The surface this binder covers on PhoU, the phosphate-specific transport system accessory protein, is mostly helical, with a hydrophobic patch bordered by charged side chains, many of them arginines. The binder is a 77-residue miniprotein that lays its first and third helices across this surface. Every structure here is predicted, and every outcome is computed from those models rather than measured.

Target sequence: MHEIFLDELKKLNTQFMEMGVQVNELIDKGTRSFVDHNKKMAQEMIEQDKVVAKEAITIEKKALDLMALQQPVATDFRVVISILKATTDLERIGENANSIAVETVRVKGNPRIPDVEEIISRMTHQVRTMLIKVLTAYVQDDEKTAREMLDGHADVHYDYRKARKMIIDGVKKDPNVAVASASYFVIIRLLERISDHIVNLASWVIYKSSGDLFELINSEKETSEKETKEEAPKKSKKTKKK

Starting binder, the first baseline: MASKIIYSIFPIIIGFIFNPYSSKSYDFLKFIYNSLSSIEFNFSDLSDDDKEPLEIFKELVEELMEEEEEEEKKKKK

Computed backbone of the complex, before any changes:
Amino acid sequence: MHEIFLDELKKLNTQFMEMGVQVNELIDKGTRSFVDHNKKMAQEMIEQDKVVAKEAITIEKKALDLMALQQPVATDFRVVISILKATTDLERIGENANSIAVETVRVKGNPRIPDVEEIISRMTHQVRTMLIKVLTAYVQDDEKTAREMLDGHADVHYDYRKARKMIIDGVKKDPNVAVASASYFVIIRLLERISDHIVNLASWVIYKSSGDLFELINSEKETSEKETKEEAPKKSKKTKKK
Amino acid sequence: MASKIIYSIFPIIIGFIFNPYSSKSYDFLKFIYNSLSSIEFNFSDLSDDDKEPLEIFKELVEELMEEEEEEEKKKKK
């Protein structure tokens, strides 16, 4: 019997879900501030950029304390390891969302490409939908949904390439959009990275349930260049990670 | 800060790469990639706000280099 462990784990899962909902709202605010030209909203978001990092530390500290005090056995050990790793991916998503808001400040007043901003809004909706789905799967231990999500970022990667081409063509047609285009390239990559971290969250759902480990998508690291047989060599990674 | 040396350079680089009167080539893209890497190496204490866009632009240039290389292979004999 380990009622204390299970009770503390329930509190930790609640805190993780609350962090996830907050991060999902940051994705929305970051993109809305950009497409709505709302510099004030972006600045407010930037000024609170440490909130997600502090929540991650709180969850991580509680998880480590739980490990030290309760000494969980095999399956319970995986549950605690899973939430530590999942919290790292969720923190990265929050950081990427904040970086989208930074671009709102940088692009102020420069000519834009409305069709690109439409794709950015669609990508934002896609990743927010994915995030809610994976968070729900995480707290419900829904391994089946998590396995289905392992390639769920494909539509976001397709939109990334479509937006990239549209930006390039726009700059060729009108060099005056170069400033906005610099921001567009950053934003579409950030949204693509968010989708990759969501797939990593799905991998942690699987890990805690069955112990299967998957190669994680490392969106932020110079590449580890590991290819699976089903993935293209140029799937947006190849960069450093954390 | 959000607005540093990086945001002075990136629009200029974008204008050069995607100029309608210039040909995008593997060697030109490689030169741009190497230039961005030199900035990263020489400015080791860049803020996080500057490091991330620099990395993303290196990734962009690398993607374009890979596509240019693959287009050359499709035209080969």

What does Y7W+I14V+I56W do to the starting binder? Its Tyr7 hydrogen-bonds to target Glu103 and Arg106, Ile14 rests on target Val171, Ala178, Ala182 and Phe185, and Ile56 sits against target Val186, Arg189, Leu190 and Arg193. Predicted affinity falls sharply, and the baseline stays. The variant has no reliable modelled position on PhoU. Tryptophan may be too bulky or valine too small, but their effects cannot be separated.

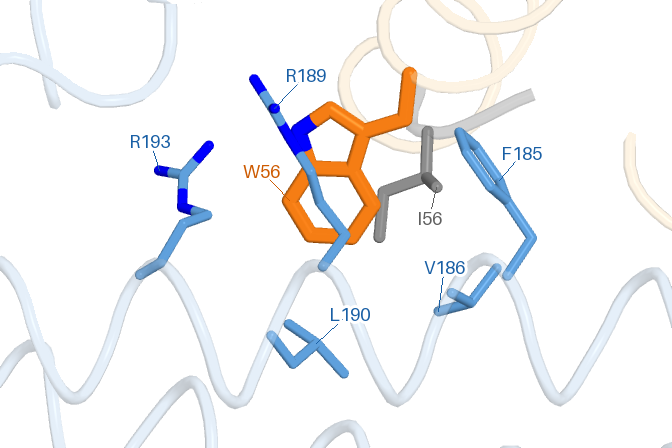
I56W is shown with the old side chain in gray, the new one in orange, and target Phe185, Val186, Arg189, Leu190 and Arg193 in blue. Here and below, any dashes link polar atoms that lie close in one sampled model; the text follows the consensus of the predictions, so the two can differ.

How does N19G+F41K+P53R fare? Binder Asn19, in a loop, and Phe41, in helix 2, have no lasting target contact, while Pro53 in helix 3 grazes target Glu103, Arg106 and Val186. Predicted binding is improved, and this variant becomes the baseline. Arg53 forms a salt bridge with target Glu103 and lies against Arg106 despite their like charges. The binder shifts, gaining a backbone hydrogen bond from Phe18 to target Lys172 and contact between Pro20 and target Pro175, while its Tyr7 and Asp49 lose their earlier hydrogen bonds. The salt bridge plausibly helps, though a more flexible loop at Gly19 could too.

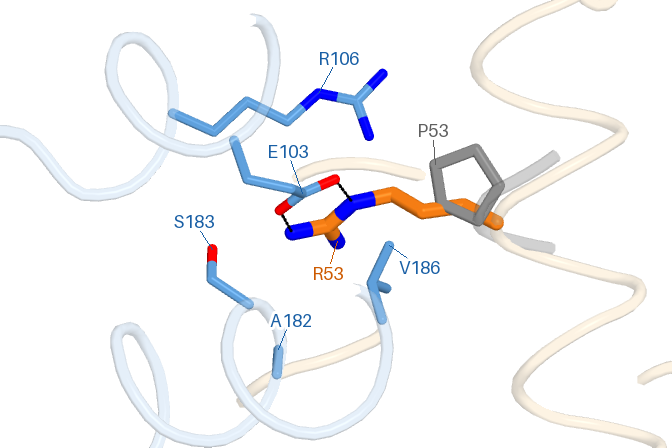
P53R is shown with target Glu103, Arg106 and Val186.

What follows from R53L+L64D+E67L, all in helix 3? Binder Arg53 pairs with target Glu103, Leu64 brushes target Ile168, and Glu67 pairs with target Arg161 and Arg164. Predicted binding is greatly reduced, so the variant is dropped. Leu53 meets target Val186 and Asp64 pairs with target Arg164, which Leu67 hardly reaches. As the binder moves, Asp50 loses its salt bridge to target Arg106 and Glu52 its hydrogen bond to target Ser99. The new contacts probably cannot repay the lost polar ones.

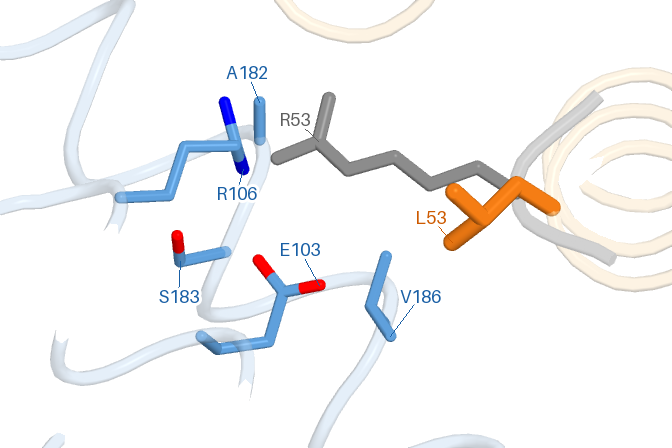
R53L is shown with target Glu103, Arg106 and Val186.

What about F57I+L60Q+E67T on the same helix? Binder Phe57 covers target Ala182, Phe185 and Val186, Leu60 leans on target Arg164 and Phe185, and Glu67 has its arginine partners. Predicted affinity falls steeply, leaving the baseline in place. Ile57 makes only glancing contact, and Thr67 has no stable partner. Gln60 hydrogen-bonds to target Tyr160 and Arg164, but binder Glu63 loses its hold on Tyr160. Thinner hydrophobic packing and the missing salt bridges are both likely costs.

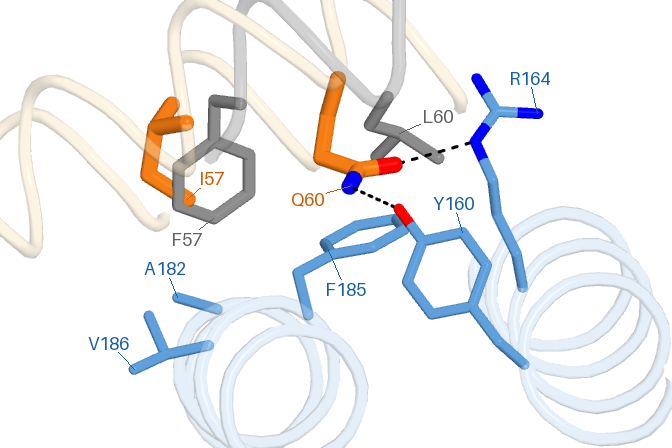
L60Q and F57I are shown with target Tyr160, Arg164, Ala182, Phe185 and Val186.

What is the effect of S37K? Binder Ser37 lies in helix 2, without a regular partner on the target. Predicted binding is essentially unchanged, and the substitution is not kept. Lys37 finds no partner either, presumably because this helix lies outside the interface.

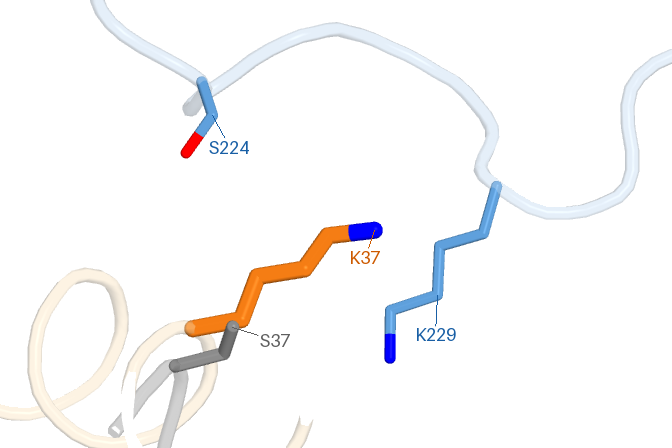
S37K is shown with target Ser224 and Lys229.

Where does S47T+D48P+E63A lead? Binder Ser47, in a loop, and Asp48, in helix 3, do not engage the target, whereas Glu63 hydrogen-bonds to target Tyr160 and bridges to Arg164 and Arg189. Predicted affinity falls, and the baseline stands. Ala63 only skims target Arg164, and Thr47 and Pro48 add no contact. Losing the glutamate's network is the simplest explanation, although proline could also affect the backbone.

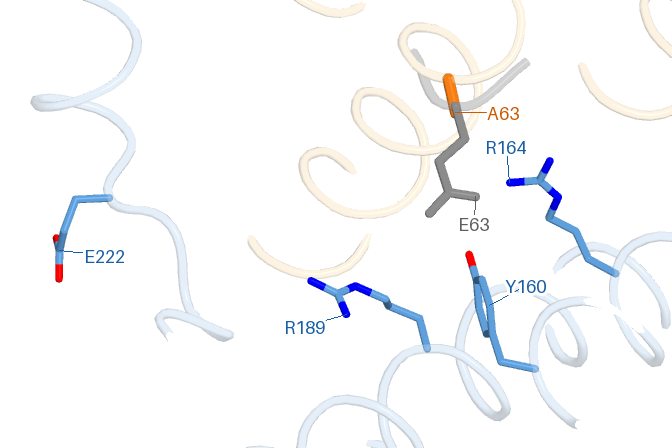
E63A is shown with target Tyr160, Arg164 and Arg189.

How does the binder respond to P11S? Its Pro11, in helix 1, rests on target Ala178 and Val179. Predicted binding is about the same, so the baseline is retained. Ser11 still lies against Val179, suggesting that another small residue can stand in for the proline ring.

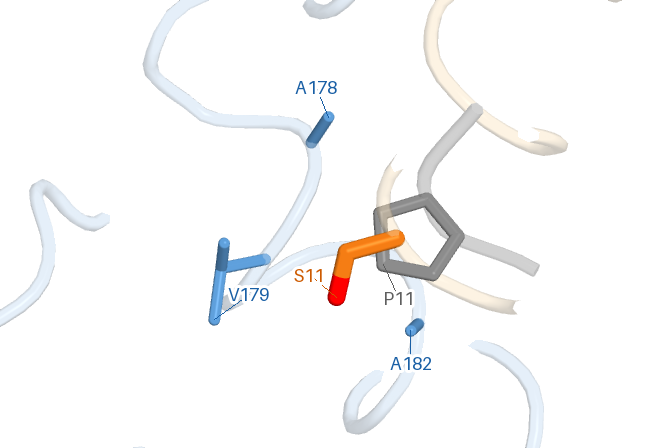
P11S is shown with target Ala178, Val179 and Ala182.

What happens with Y7Q+P11S+G15I, all in helix 1? Binder Tyr7 lies along target Arg106 and hydrogen-bonds to its backbone, Pro11 rests on target Ala178 and Val179, and Gly15 just reaches target Val171. Predicted affinity rises, and all three substitutions enter the baseline. With the binder repositioned, Gln7 still leans on Arg106, Ser11 makes light contact, and Ile15 settles against target Pro175 and Ala178. Since P11S alone is neutral, the gain probably involves the other two. Added hydrophobic contact from Ile15 is an attractive explanation, but no variant isolates it.

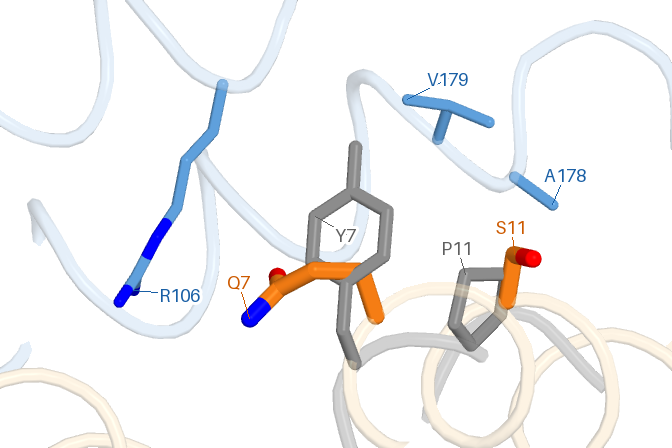
P11S and Y7Q are shown with target Arg106, Ala178 and Val179.

What does D45G bring? Binder Asp45 occupies a loop and has no persistent contact with PhoU. Predicted binding is effectively unchanged, and aspartate stays. Gly45 is equally detached, so the charge here seems to matter little.

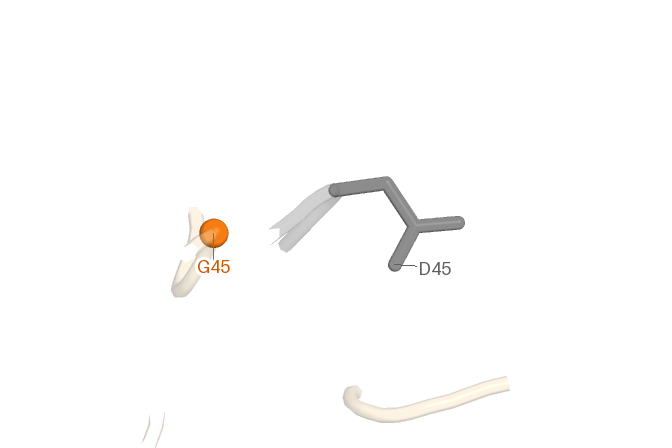
D45G is shown, with no target residue near enough to draw.

How does S11R+R53F+E55L turn out? Binder Ser11 lightly touches target Ala178 and Val179, Arg53 pairs with target Glu103 and hydrogen-bonds to Ser183, and Glu55 in helix 3 grazes target Arg193. Predicted binding is severely reduced, and the variant is discarded. Its placement is too uncertain to assign contacts. A long arginine may crowd position 11, and a hydrophobic replacement for Arg53 again accompanies a large loss, though never as a lone substitution.

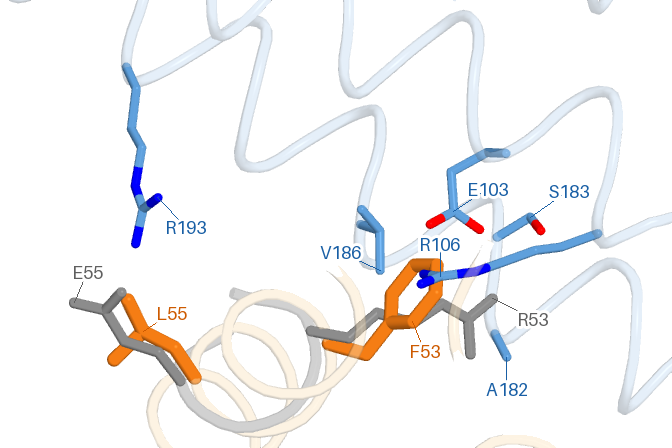
R53F and E55L are laid onto the baseline's pose, beside target Glu103, Arg106, Ser183 and Arg193.

What comes of S22G? Binder Ser22 is a loop residue with no lasting target contact. Predicted affinity rises, making this the new baseline. Gly22 does not engage the target either, although binder Ile14 gains contact with target Ser181. Glycine might let the loop relax, but the contacts do not clearly explain the gain.

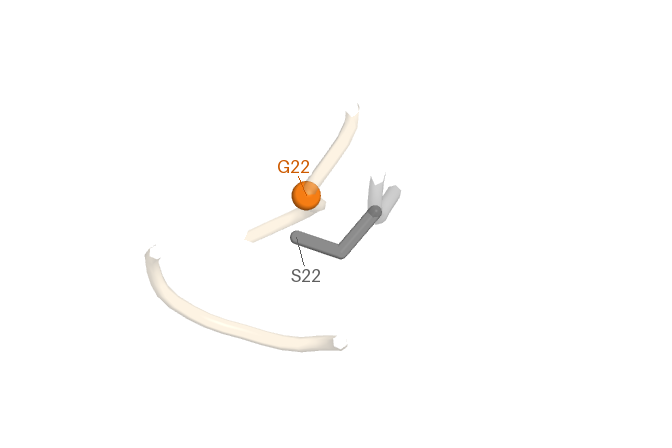
S22G is shown, with no target residue near enough to draw.

What does the charge reversal K75E do? Binder Lys75, near the end of helix 3, has no stable partner on PhoU. Predicted binding is much the same, and lysine is retained. Glu75 gains no partner, and although binder Glu63 is no longer close to the like-charged target Glu192, that brings no evident benefit.

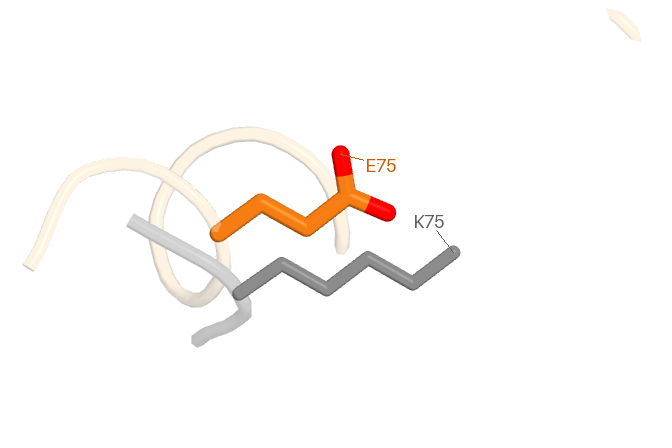
K75E is shown, with no target residue near enough to draw.

How does Y33R compare with the baseline? Binder Tyr33 belongs to helix 2 and makes no consistent target contact. Predicted binding is practically unchanged, so the variant is set aside. The binder shifts, but Arg33 remains unengaged, which again suggests that helix 2 contributes little directly.

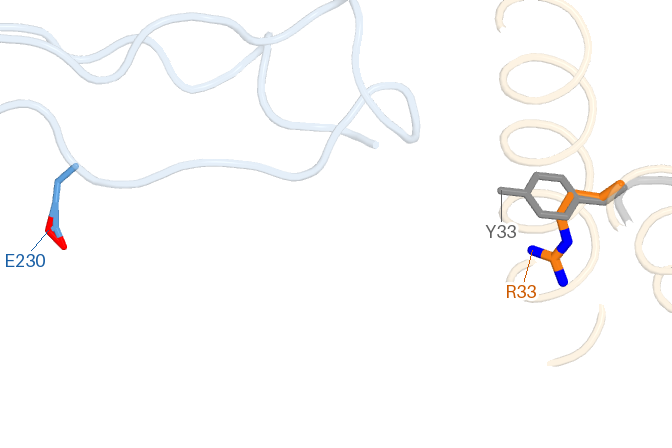
Y33R is shown with target Glu230.

What results from F18Y? Binder Phe18, in helix 1, nestles against target Ile168, Val171 and Phe185. Predicted affinity falls sharply, and phenylalanine stays. Tyr18 touches the same residues, but the binder moves, separating its Pro20 from target Lys172 and its Phe57 from target Phe185. The only addition is a hydroxyl, which probably fits poorly among nonpolar side chains that offer it no hydrogen bond.

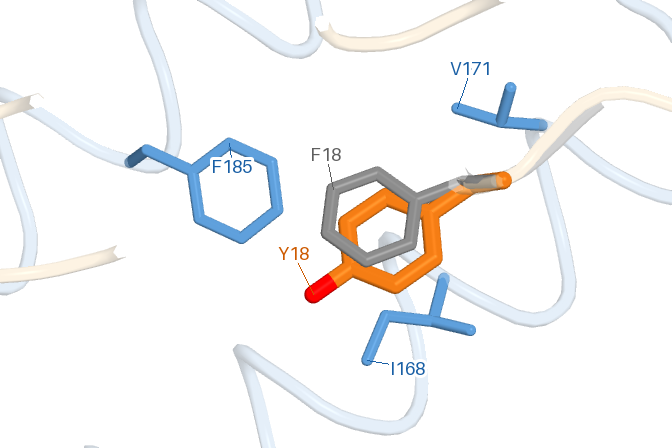
F18Y is shown with target Ile168, Val171 and Phe185.

How does K4E+S8N+I12S play out? Binder Lys4, Ser8 and Ile12 are in helix 1, and none holds a contact with PhoU. Predicted binding is roughly unchanged, and the baseline remains. The new residues also stay unengaged. The contacts of binder Pro20 with target Lys172 and binder Phe57 with target Phe185 disappear here too, so their loss alone is unlikely to explain the result for F18Y.

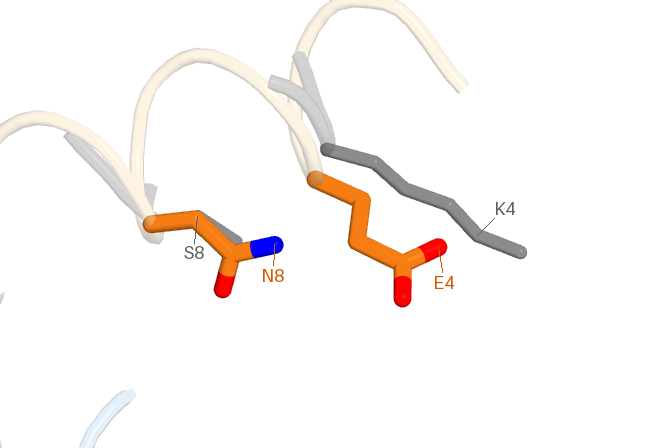
K4E and S8N are shown, with no target residue near enough to draw.

The best design overall carries Y7Q+P11S+G15I+N19G+S22G+F41K+P53R. Its predicted binding is greatly improved over the start, and its interface is modelled with confidence.

Final sequence: MASKIIQSIFSIIIIFIFGPYGSKSYDFLKFIYNSLSSIEKNFSDLSDDDKERLEIFKELVEELMEEEEEEEKKKKK

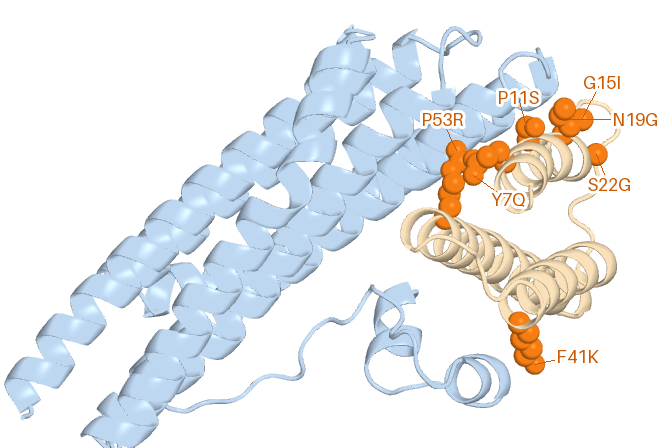
The final complex shows the target in pale blue and the binder in pale orange, with side chains that differ from the start as orange spheres.

Against this surface, the predictions favor a hydrophobic center with charge-matched edges. Binder Ile14, Ile15, Phe18, Ile56, Phe57 and Leu60 cover the patch around target Val171, Ala178, Ala182, Phe185 and Val186. The clearest evidence is at binder position 18, where phenylalanine is strongly preferred to tyrosine. At the edges, the acidic Asp50, Glu52, Glu59, Glu63 and Glu67 of the binder meet target Arg106, Arg164, Arg189 and Arg193, while binder Arg53 answers target Glu103. On the binder, proline or serine serves at position 11, glycine is favored at loop position 22, and most other positions tried outside the interface tolerate change.

The predictions argue against adding polar groups to the center. On the less direct evidence of combined substitutions, they also favor keeping the sizes of binder residues 14, 56 and 57, and avoiding uncharged replacements for its Arg53, Glu63 and Glu67.